A leucine on one of the target's helices sits where the starting nanobody's framework and all three of its CDR loops converge. The target is a bacterial protein of the GIY-YIG nuclease family, and the site runs from that helix, past a loop, to a strand. Every structure and outcome here reflects a model's prediction of the interface, with nothing measured at the bench.

Target sequence: MALKSEVILLTHRLKKSENLTKSEQFQTYQLYIKISHDLFLTIGQLGQFCFPAGLYIYTGSAKRSMDKRLTRHLAPNKKLRWHIDYLLNNPCAKIIDIKKYKATECQVNAGTNGRIIVPGFGASDCRAGCGSHLKYCSLQQEC

Starting nanobody, numbered sequentially rather than by an antibody scheme: DVQLVESGGGLVQPGGSLRLSCAASESSSSNFIMAWYRQGPGEQRELVAVIMRSGDTIYADSVKGRFTISRDNAKNMVYLLMSNLRPEDTAVYYCNRGVNGPWGQGTQVTVSS

Predicted starting complex, target first:
């Protein structure tokens, strides 16, 4: 009787610890990107766009390794694979901050204020109707 | 404006230690993300370590457990403490806030037995 009770209590503590660990895993990140001058860029197959100077917030996700994903965004001389690569390849676009989130990419992006400059940017998997996972804030900060 | 000057490099034996410094010009006021990069002989430049505005850090797999990035915002300094150095750590080391430059002169680290 006492042994069974102690096993049940320990099982509940283990389940709580496991759940807390899972809920603390980051799956989503945001890159805060300052563009110092108006730019005209080709973004993969999306076409050509004018990027006004200001703050841009890119929302992405990392399913296998957050650190490896962020390391890639900060790496020089990478092949242009994702929409974000075309932006970060320009020296006038600098990552000034990175934030990590437990919520999904679409949830975080939907909660991010800003205007859409490039429809479809990083949004091929978006089910929330975001239109873009890159949000623009003017130098006067609307976000 | 913001000039980043690297220092602290030198010749060191395998297993030794060095501390690199990155000094920012006075006009910069921000606690921006900062990173160390390196370029070895005949190699492309690669990311070594990152310190975020939050204080969170990221390291390349090749240096995890041996290198430590830190910052002192009051002095506008970022540091790279390198321990247990190996010949493959031989490179010019650069600090930067961008992906593709502009790059300073860097500081040479040579690990030779």
């Amino acid at each position: 009787m006492a042994l069974k009770s102690e096993v049940i209590l320990l099982t509940h503590r283990l389940k709580k610890s496991e759940n807390l660990t899972k809920s603390e895993q980051f799956q989503t990140y945001q890159l805060y990107i300052k563009i110092s001058h108006d730019l005209f860029l080709t973004i993969g197959q999306l076409g050509q766009f004018c990027f006004p100077a200001g703050l841009y917030i890119y929302t992405g996700s990392a399913k296998r390794s957050m650190d490896k994903r962020l390391t890639r965004h900060l790496a020089p001389n990478k092949k242009l694979r994702w929409h974000i690569d075309y932006l970060l390849n320009n020296p006038c676009a600098k990552i000034i901050d990175i934030k990590k989130y437990k919520a999904t990419e679409c949830q975080v992006n939907a909660g991010t204020n800003g205007r859409i400059i490039v429809p479809g940017f990083g949004a091929s998997d978006c089910r929330a109707g975001c239109g873009s996972h890159l949000k623009y804030c003017s130098l006067q900060q609307e976000c | 404006d913001v000039q980043l000057v690297e220092s602290g490099g030198g010749l060191v034996q395998p297993g030794g230690s060095l501390r690199l410094s990155c000094a920012a010009s006075e006009s910069s006021s921000s606690n921006f993300i900062m990173a160390w990069y390196r370029q070895g002989p005949g190699e492309q430049r690669e990311l070594v370590a990152v310190i975020m505005r939050s204080g969170d850090t990221i390291y390349a797999d090749s240096v995890k457990g041996r290198f430590t990035i830190s910052r002192d915002n009051a002095k506008n300094m970022v540091y790279l403490l390198m321990s247990n150095l190996r010949p493959e750590d031989t490179a010019v080391y650069y600090c930067n806030r961008g992906v593709n430059g502009p790059w300073g002169q860097g500081t040479q680290v040579t690990v030779s037995s």

That leucine is the target's Leu74. The binder surrounds it with Ile33, Leu47, Val50 and Val99, and hydrogen-bonds to its backbone through Tyr37. Ile33 also pairs backbone to backbone with Ile96 on the target's strand, while CDR3 reaches the target's Asn89 and Lys94. Each round makes replacements in the best design so far, called the template.

We begin with Ser30Lys, and the predicted change in binding is none. Neither serine nor lysine keeps up any contact with the target from this CDR1 position, so the added charge appears to have no partner. The template stays.

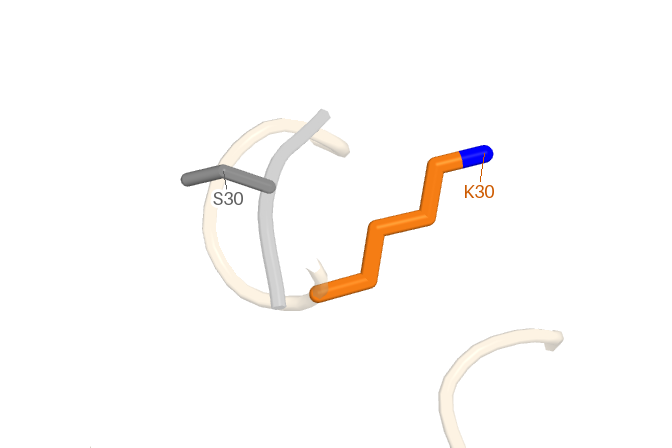
Ser30Lys has no target residue close enough to draw; close-ups show the old side chain in gray, the new one in orange and target residues in blue. In every panel, a dashed line is a polar contact in that particular model; the text follows the consensus of the predictions, so the two can differ.

Round 2 compares Met52Thr plus Asn100Gln with the template, and predicted binding is judged equivalent. In CDR2, the short threonine only grazes the target's Ile98, where methionine rested. In CDR3, the longer glutamine trades a hydrogen bond to the backbone of target Asn89 for one to that of Pro76, and lies against Asn89 and Pro91. The binder's framework also picks up the target's Asn77. Gains and losses may cancel, and neither replacement is kept.

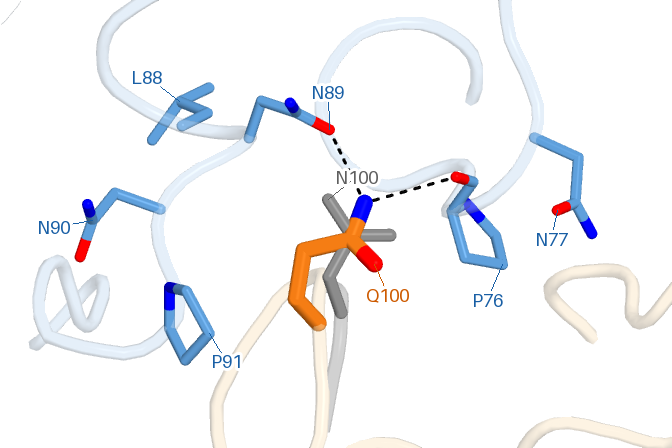
Asn100Gln with the target's Pro76, Asn77, Asn89 and Pro91.

With Arg53Gly, in round 3, predicted binding is unchanged relative to the template. The CDR2 arginine leans against the target's Asp97, which glycine hardly reaches. Although their charges are opposite, the side chain evidently contributes little. Arg53 remains.

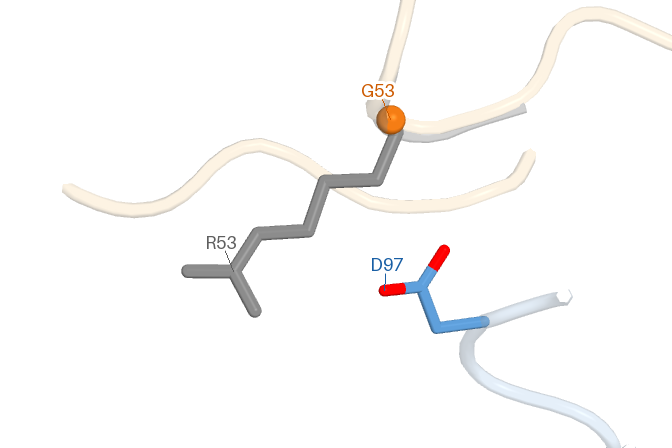
Arg53Gly with the target's Asp97.

Should Phe32Thr be adopted, in round 4, the target is expected to be held about as tightly. Threonine preserves this CDR1 position's contact with the target's Ile96 and adds a hydrogen bond to its backbone. An aromatic ring thus seems dispensable here, but the template is left as it is.

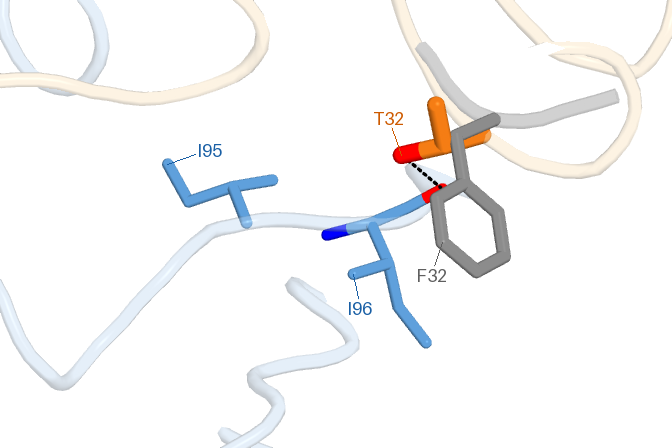
Phe32Thr with the target's Ile95 and Ile96.

In round 5, Ile58His is predicted to hurt binding severely. The CDR2 isoleucine lies against Asp67 and Leu70 on the target's helix. With histidine, the model cannot place the binder reliably, so there are no new contacts to read. A flat, polar ring may be a poor substitute for an aliphatic chain beside Leu70. Ile58 stays.

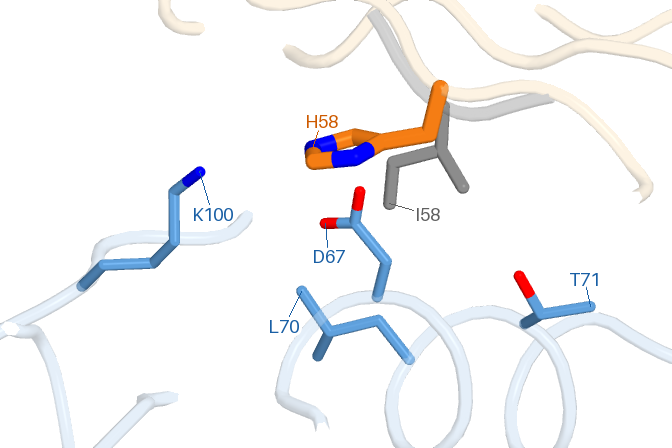
Ile58His, laid onto the earlier design's pose, with the target's Asp67, Leu70, Thr71 and Lys100.

Round 6 brings Arg53Ile with Asp56Ser, and predicted binding is down. Isoleucine still touches the target's Asp97, but serine gives up the aspartate's faint contact with target Lys100. The binder also loses Ile33's contact with Ile95 and Asn100's hydrogen bond to Asn89. Since glycine is tolerated at 53, the lost negative charge in CDR2 is a suspect, though this pair cannot settle the matter. Both are dropped.

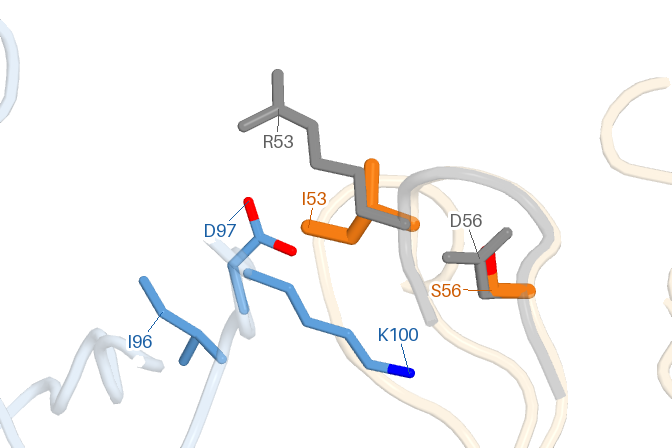
Arg53Ile and Asp56Ser with the target's Ile96, Asp97 and Lys100.

For Ile33Val with Asn100Tyr, in round 7, the predicted change in binding is a decrease. The smaller valine keeps the backbone pairing with target Ile96 and touches Asp97, but lets go of Leu74 and Ile95. Tyrosine lies against the target's Asn89 and Pro91, with hydrogen bonds to Asn89 and Lys94. Thinner hydrophobic packing at 33 could outweigh those additions, although either replacement may be responsible. Neither is retained.

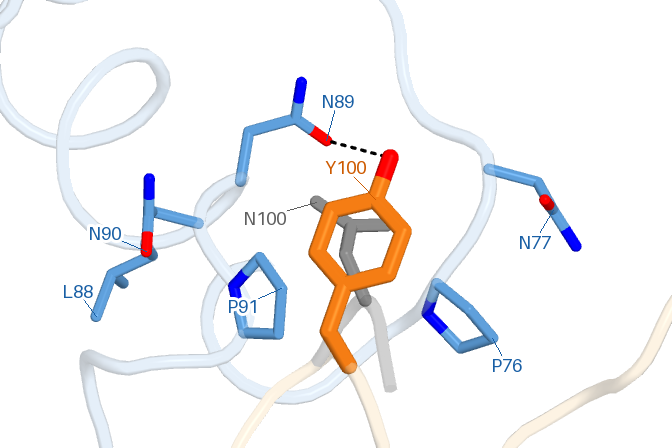
Asn100Tyr with the target's Pro76, Asn77, Asn89 and Pro91.

Round 8 sets Asp56Leu against the template, and its predicted binding is judged worse. Leucine finds no lasting partner where aspartate brushes the target's Lys100, and a new backbone hydrogen bond from the binder's Asn100 to Lys94 does not compensate. Both variants lacking Asp56 fall behind, suggesting that a negative charge near lysine matters even without close contact. Asp56 stays.

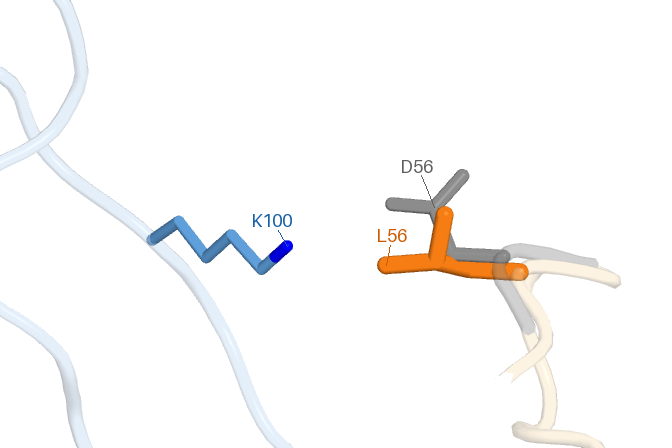
Asp56Leu with the target's Lys100.

With Ser29Asp and Ile58Leu, in round 9, predicted binding is improved relative to the template. Position 29 in CDR1 stays clear of the target before and after. Leucine meets the same target residues as isoleucine, Asp67 and Leu70, so the contacts do not explain the gain. Branching farther from the backbone may fit the helix better, but the credit belongs to the pair. Both enter the template.

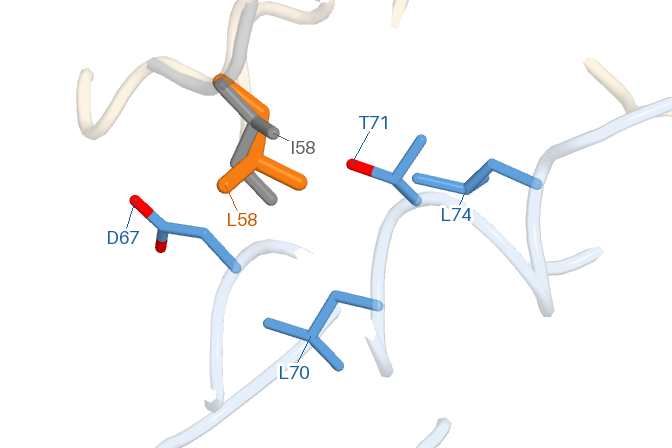
Ile58Leu with the target's Asp67, Leu70, Thr71 and Leu74.

Should Phe32Leu be adopted, in round 10, the target is expected to be held more tightly. Leucine rests against the target's Ile96, as phenylalanine does, and the binder's Asp56 now forms a salt bridge with target Lys100. Leucine is more compact than phenylalanine and more hydrophobic than threonine, which may explain why it suits this spot better than either. Leu32 joins the template.

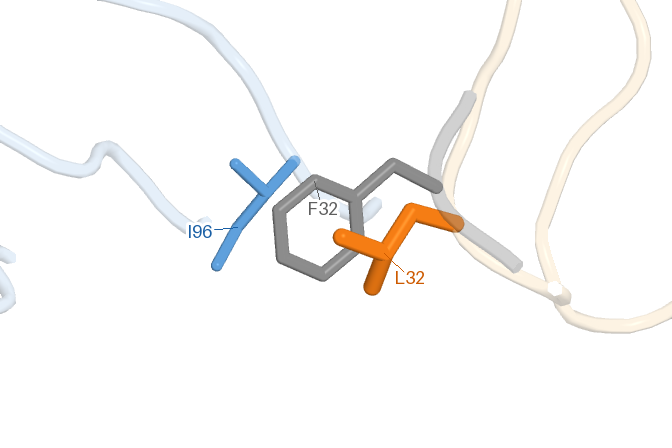
Phe32Leu with the target's Ile96.

In round 11, Val50Leu with Pro102Leu is predicted to hurt binding badly. Leucine at 50 in CDR2 still meets the target's Leu74, while leucine at 102 in CDR3 loses proline's light touch on Pro91 and Lys94. The binder's Asp56 salt bridge disappears, as do Asn100's hydrogen bonds to target Asn89. Crowding at Leu74, a loosened CDR3, or both could be the cause. The pair is discarded.

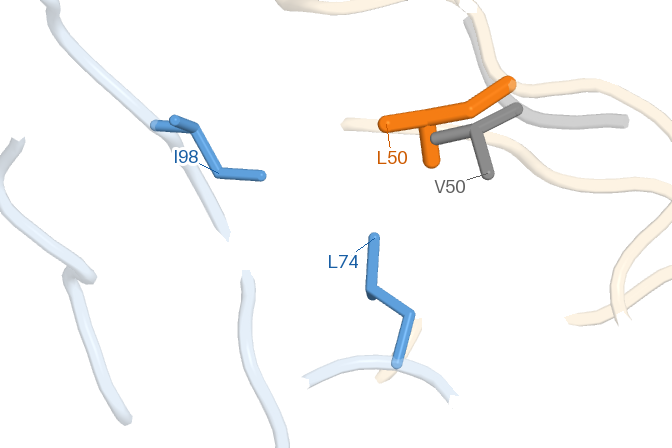
Val50Leu with the target's Leu74 and Ile98.

Round 12 tries Asn96Asp, and predicted binding is down. This CDR3 asparagine only skims the target's Lys94, whereas aspartate forms a salt bridge with it, and other contacts appear at target Leu74, Asn77 and Asn89. These gains leave the outcome unexplained. One possibility is that stripping water from the charged groups costs more than their pairing returns. Asn96 stays.

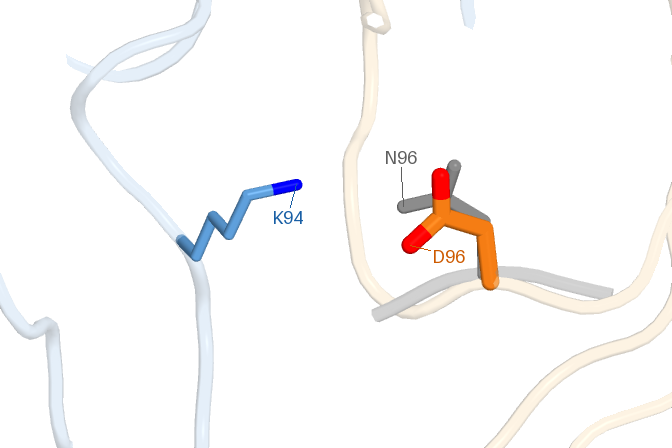
Asn96Asp with the target's Lys94, the old binder laid onto the new pose.

For Pro102Arg, in round 13, the predicted change in binding is a decrease. Arginine loses proline's slight contact with the target's Pro91 and Lys94. The binder also loses hydrogen bonds from Asn100 to Asn89 and from Gly101 to Lys94. Proline restricts its own backbone, and both variants without it shed neighboring hydrogen bonds, so it probably holds CDR3 in shape. Pro102 is kept.

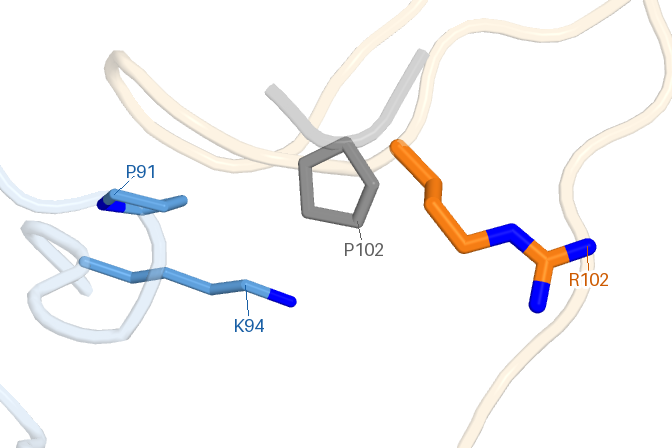
Pro102Arg with the target's Pro91 and Lys94.

Round 14 compares Arg97Glu plus Gly98Ala with the template, and predicted binding is judged far worse. Both original CDR3 residues make only glancing contact with the target's Lys94. Glutamate forms a salt bridge with it, while alanine remains peripheral. However, the binder loses Ile33's backbone pairing with target Ile96 and Gly101's hydrogen bond to Lys94. The charge pair seems a poor exchange for that alignment along the strand, whichever replacement disturbs it. Neither is carried forward.

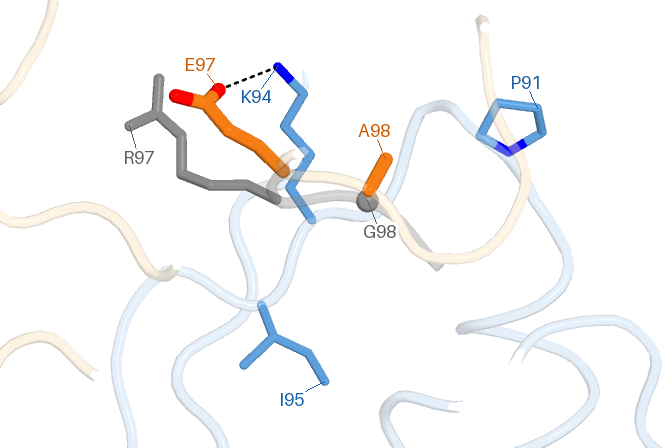
Arg97Glu and Gly98Ala with the target's Pro91, Lys94 and Ile95.

With Val50Ile and Arg97Lys, in round 15, predicted binding is greatly weakened relative to the template. Isoleucine keeps valine's contact with the target's Leu74, and lysine presses against target Lys94, which arginine scarcely meets. No contact loss accounts for so large a drop. Extra bulk at 50 or the approach of positive charges could contribute. The template stands.

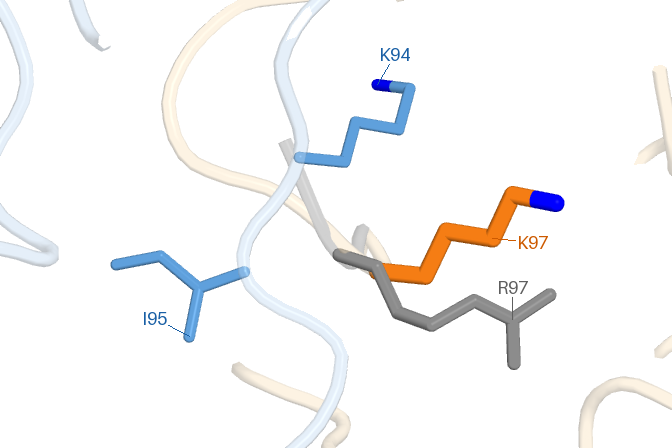
Arg97Lys with the target's Lys94 and Ile95.

Should Arg97Lys and Gly101Ala be adopted, in round 16, the target is expected to be held much more weakly. The new lysine puts its charge close to the target's Lys94, and alanine loses glycine's backbone hydrogen bond to that residue. The binder's Asn100 shifts its bonds from target Asn89 to Leu88 and Asn90, and its Lys64 gains a salt bridge with Asp67. Repulsion and a reshaped CDR3 are both plausible causes, since Arg97 is never replaced alone. The pair is set aside.

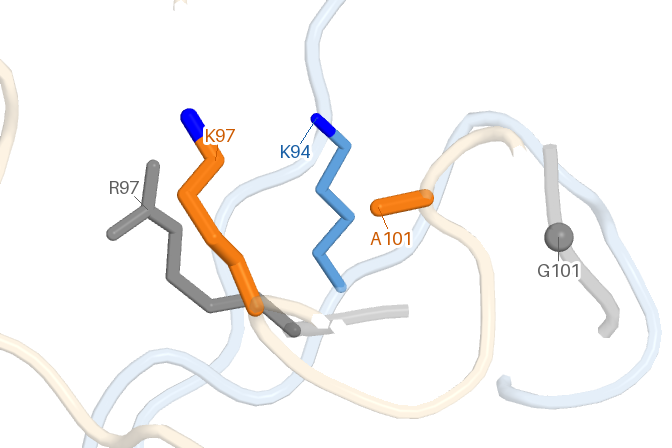
Arg97Lys and Gly101Ala with the target's Lys94, the old binder laid onto the new pose.

In round 17, Ile33Leu is predicted to help binding. Leucine keeps the contacts with the target's Ile95, Ile96 and Ile98, preserves the backbone pairing, and adds Asp97. New backbone hydrogen bonds join the binder's Arg53 to target Asp97 and its Arg97 to target Ile95, although the Asp56 salt bridge is lost. Unlike the smaller valine, leucine retains isoleucine's bulk, and its different branching may let the binder settle closer along the strand. Leu33 enters the template.

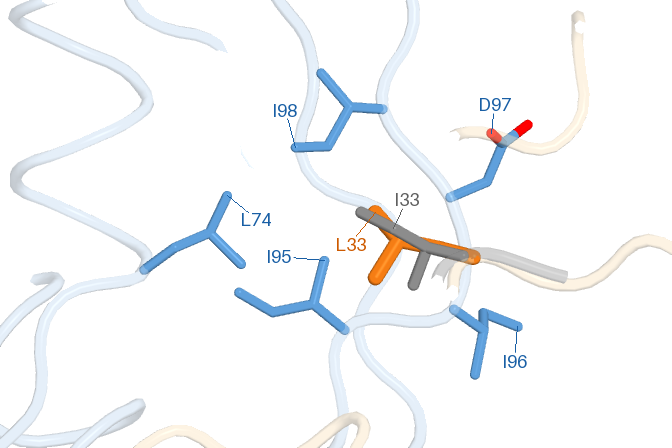
Ile33Leu with the target's Leu74, Ile95, Ile96, Asp97 and Ile98.

Round 18 tries Leu58Tyr, and predicted binding is sharply down. Tyrosine still touches the target's Asp67 but abandons Leu70, and the binder's Met52 loses contact with target Lys100. Together with histidine, this suggests that the helix surface suits a branched aliphatic chain much better than a ring. Leu58 stays.

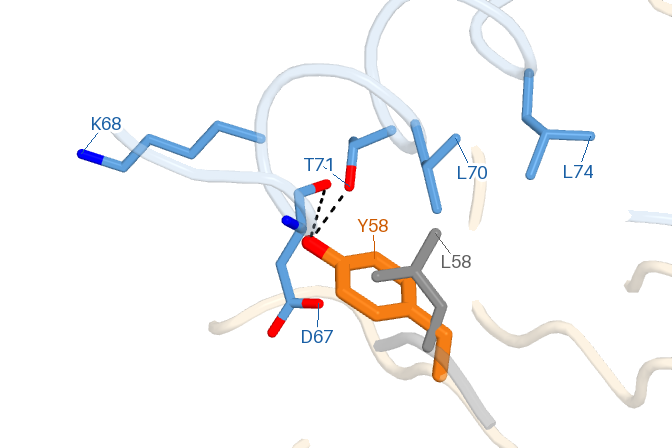
Leu58Tyr with the target's Asp67, Leu70, Thr71 and Leu74.

The best design overall is the template from round 17, carrying Ser29Asp, Phe32Leu, Ile33Leu and Ile58Leu. It is predicted to bind far better than the starting nanobody, and its interface is modelled with confidence.

Final sequence: DVQLVESGGGLVQPGGSLRLSCAASESSDSNLLMAWYRQGPGEQRELVAVIMRSGDTLYADSVKGRFTISRDNAKNMVYLLMSNLRPEDTAVYYCNRGVNGPWGQGTQVTVSS

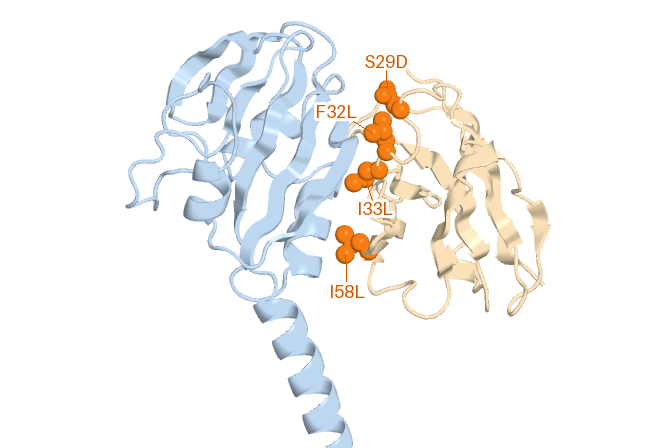
The final complex, with the target in pale blue, the binder in pale orange and the side chains that differ from the start as orange spheres.

What the predictions favor against this target is aliphatic packing supported by backbone hydrogen bonds. Along the target's strand from Ile95 to Ile98, they favor leucine at binder positions 32 and 33, with the backbones of Leu33, Arg53 and Arg97 bonded to the target. Beside the target's Leu70, they favor an aliphatic residue at 58, leucine in the best design, and strongly disfavor histidine or tyrosine. Around the target's Leu74, the best design keeps Tyr37, Leu47, Val50 and Val99, and larger residues at 50 appear only in pairs that fare badly.

The predictions also favor keeping the binder's Asp56 near target Lys100, and leaving CDR3 intact, with Asn100 bonded to Asn89, Gly101 bonded to Lys94, and Pro102 behind them. Position 30 and the side chain at 53 appear to allow some freedom. The temptation to avoid is pairing an acid at binder position 96 or 97 with the target's Lys94: the salt bridge forms in both such variants, yet both are predicted to bind more weakly.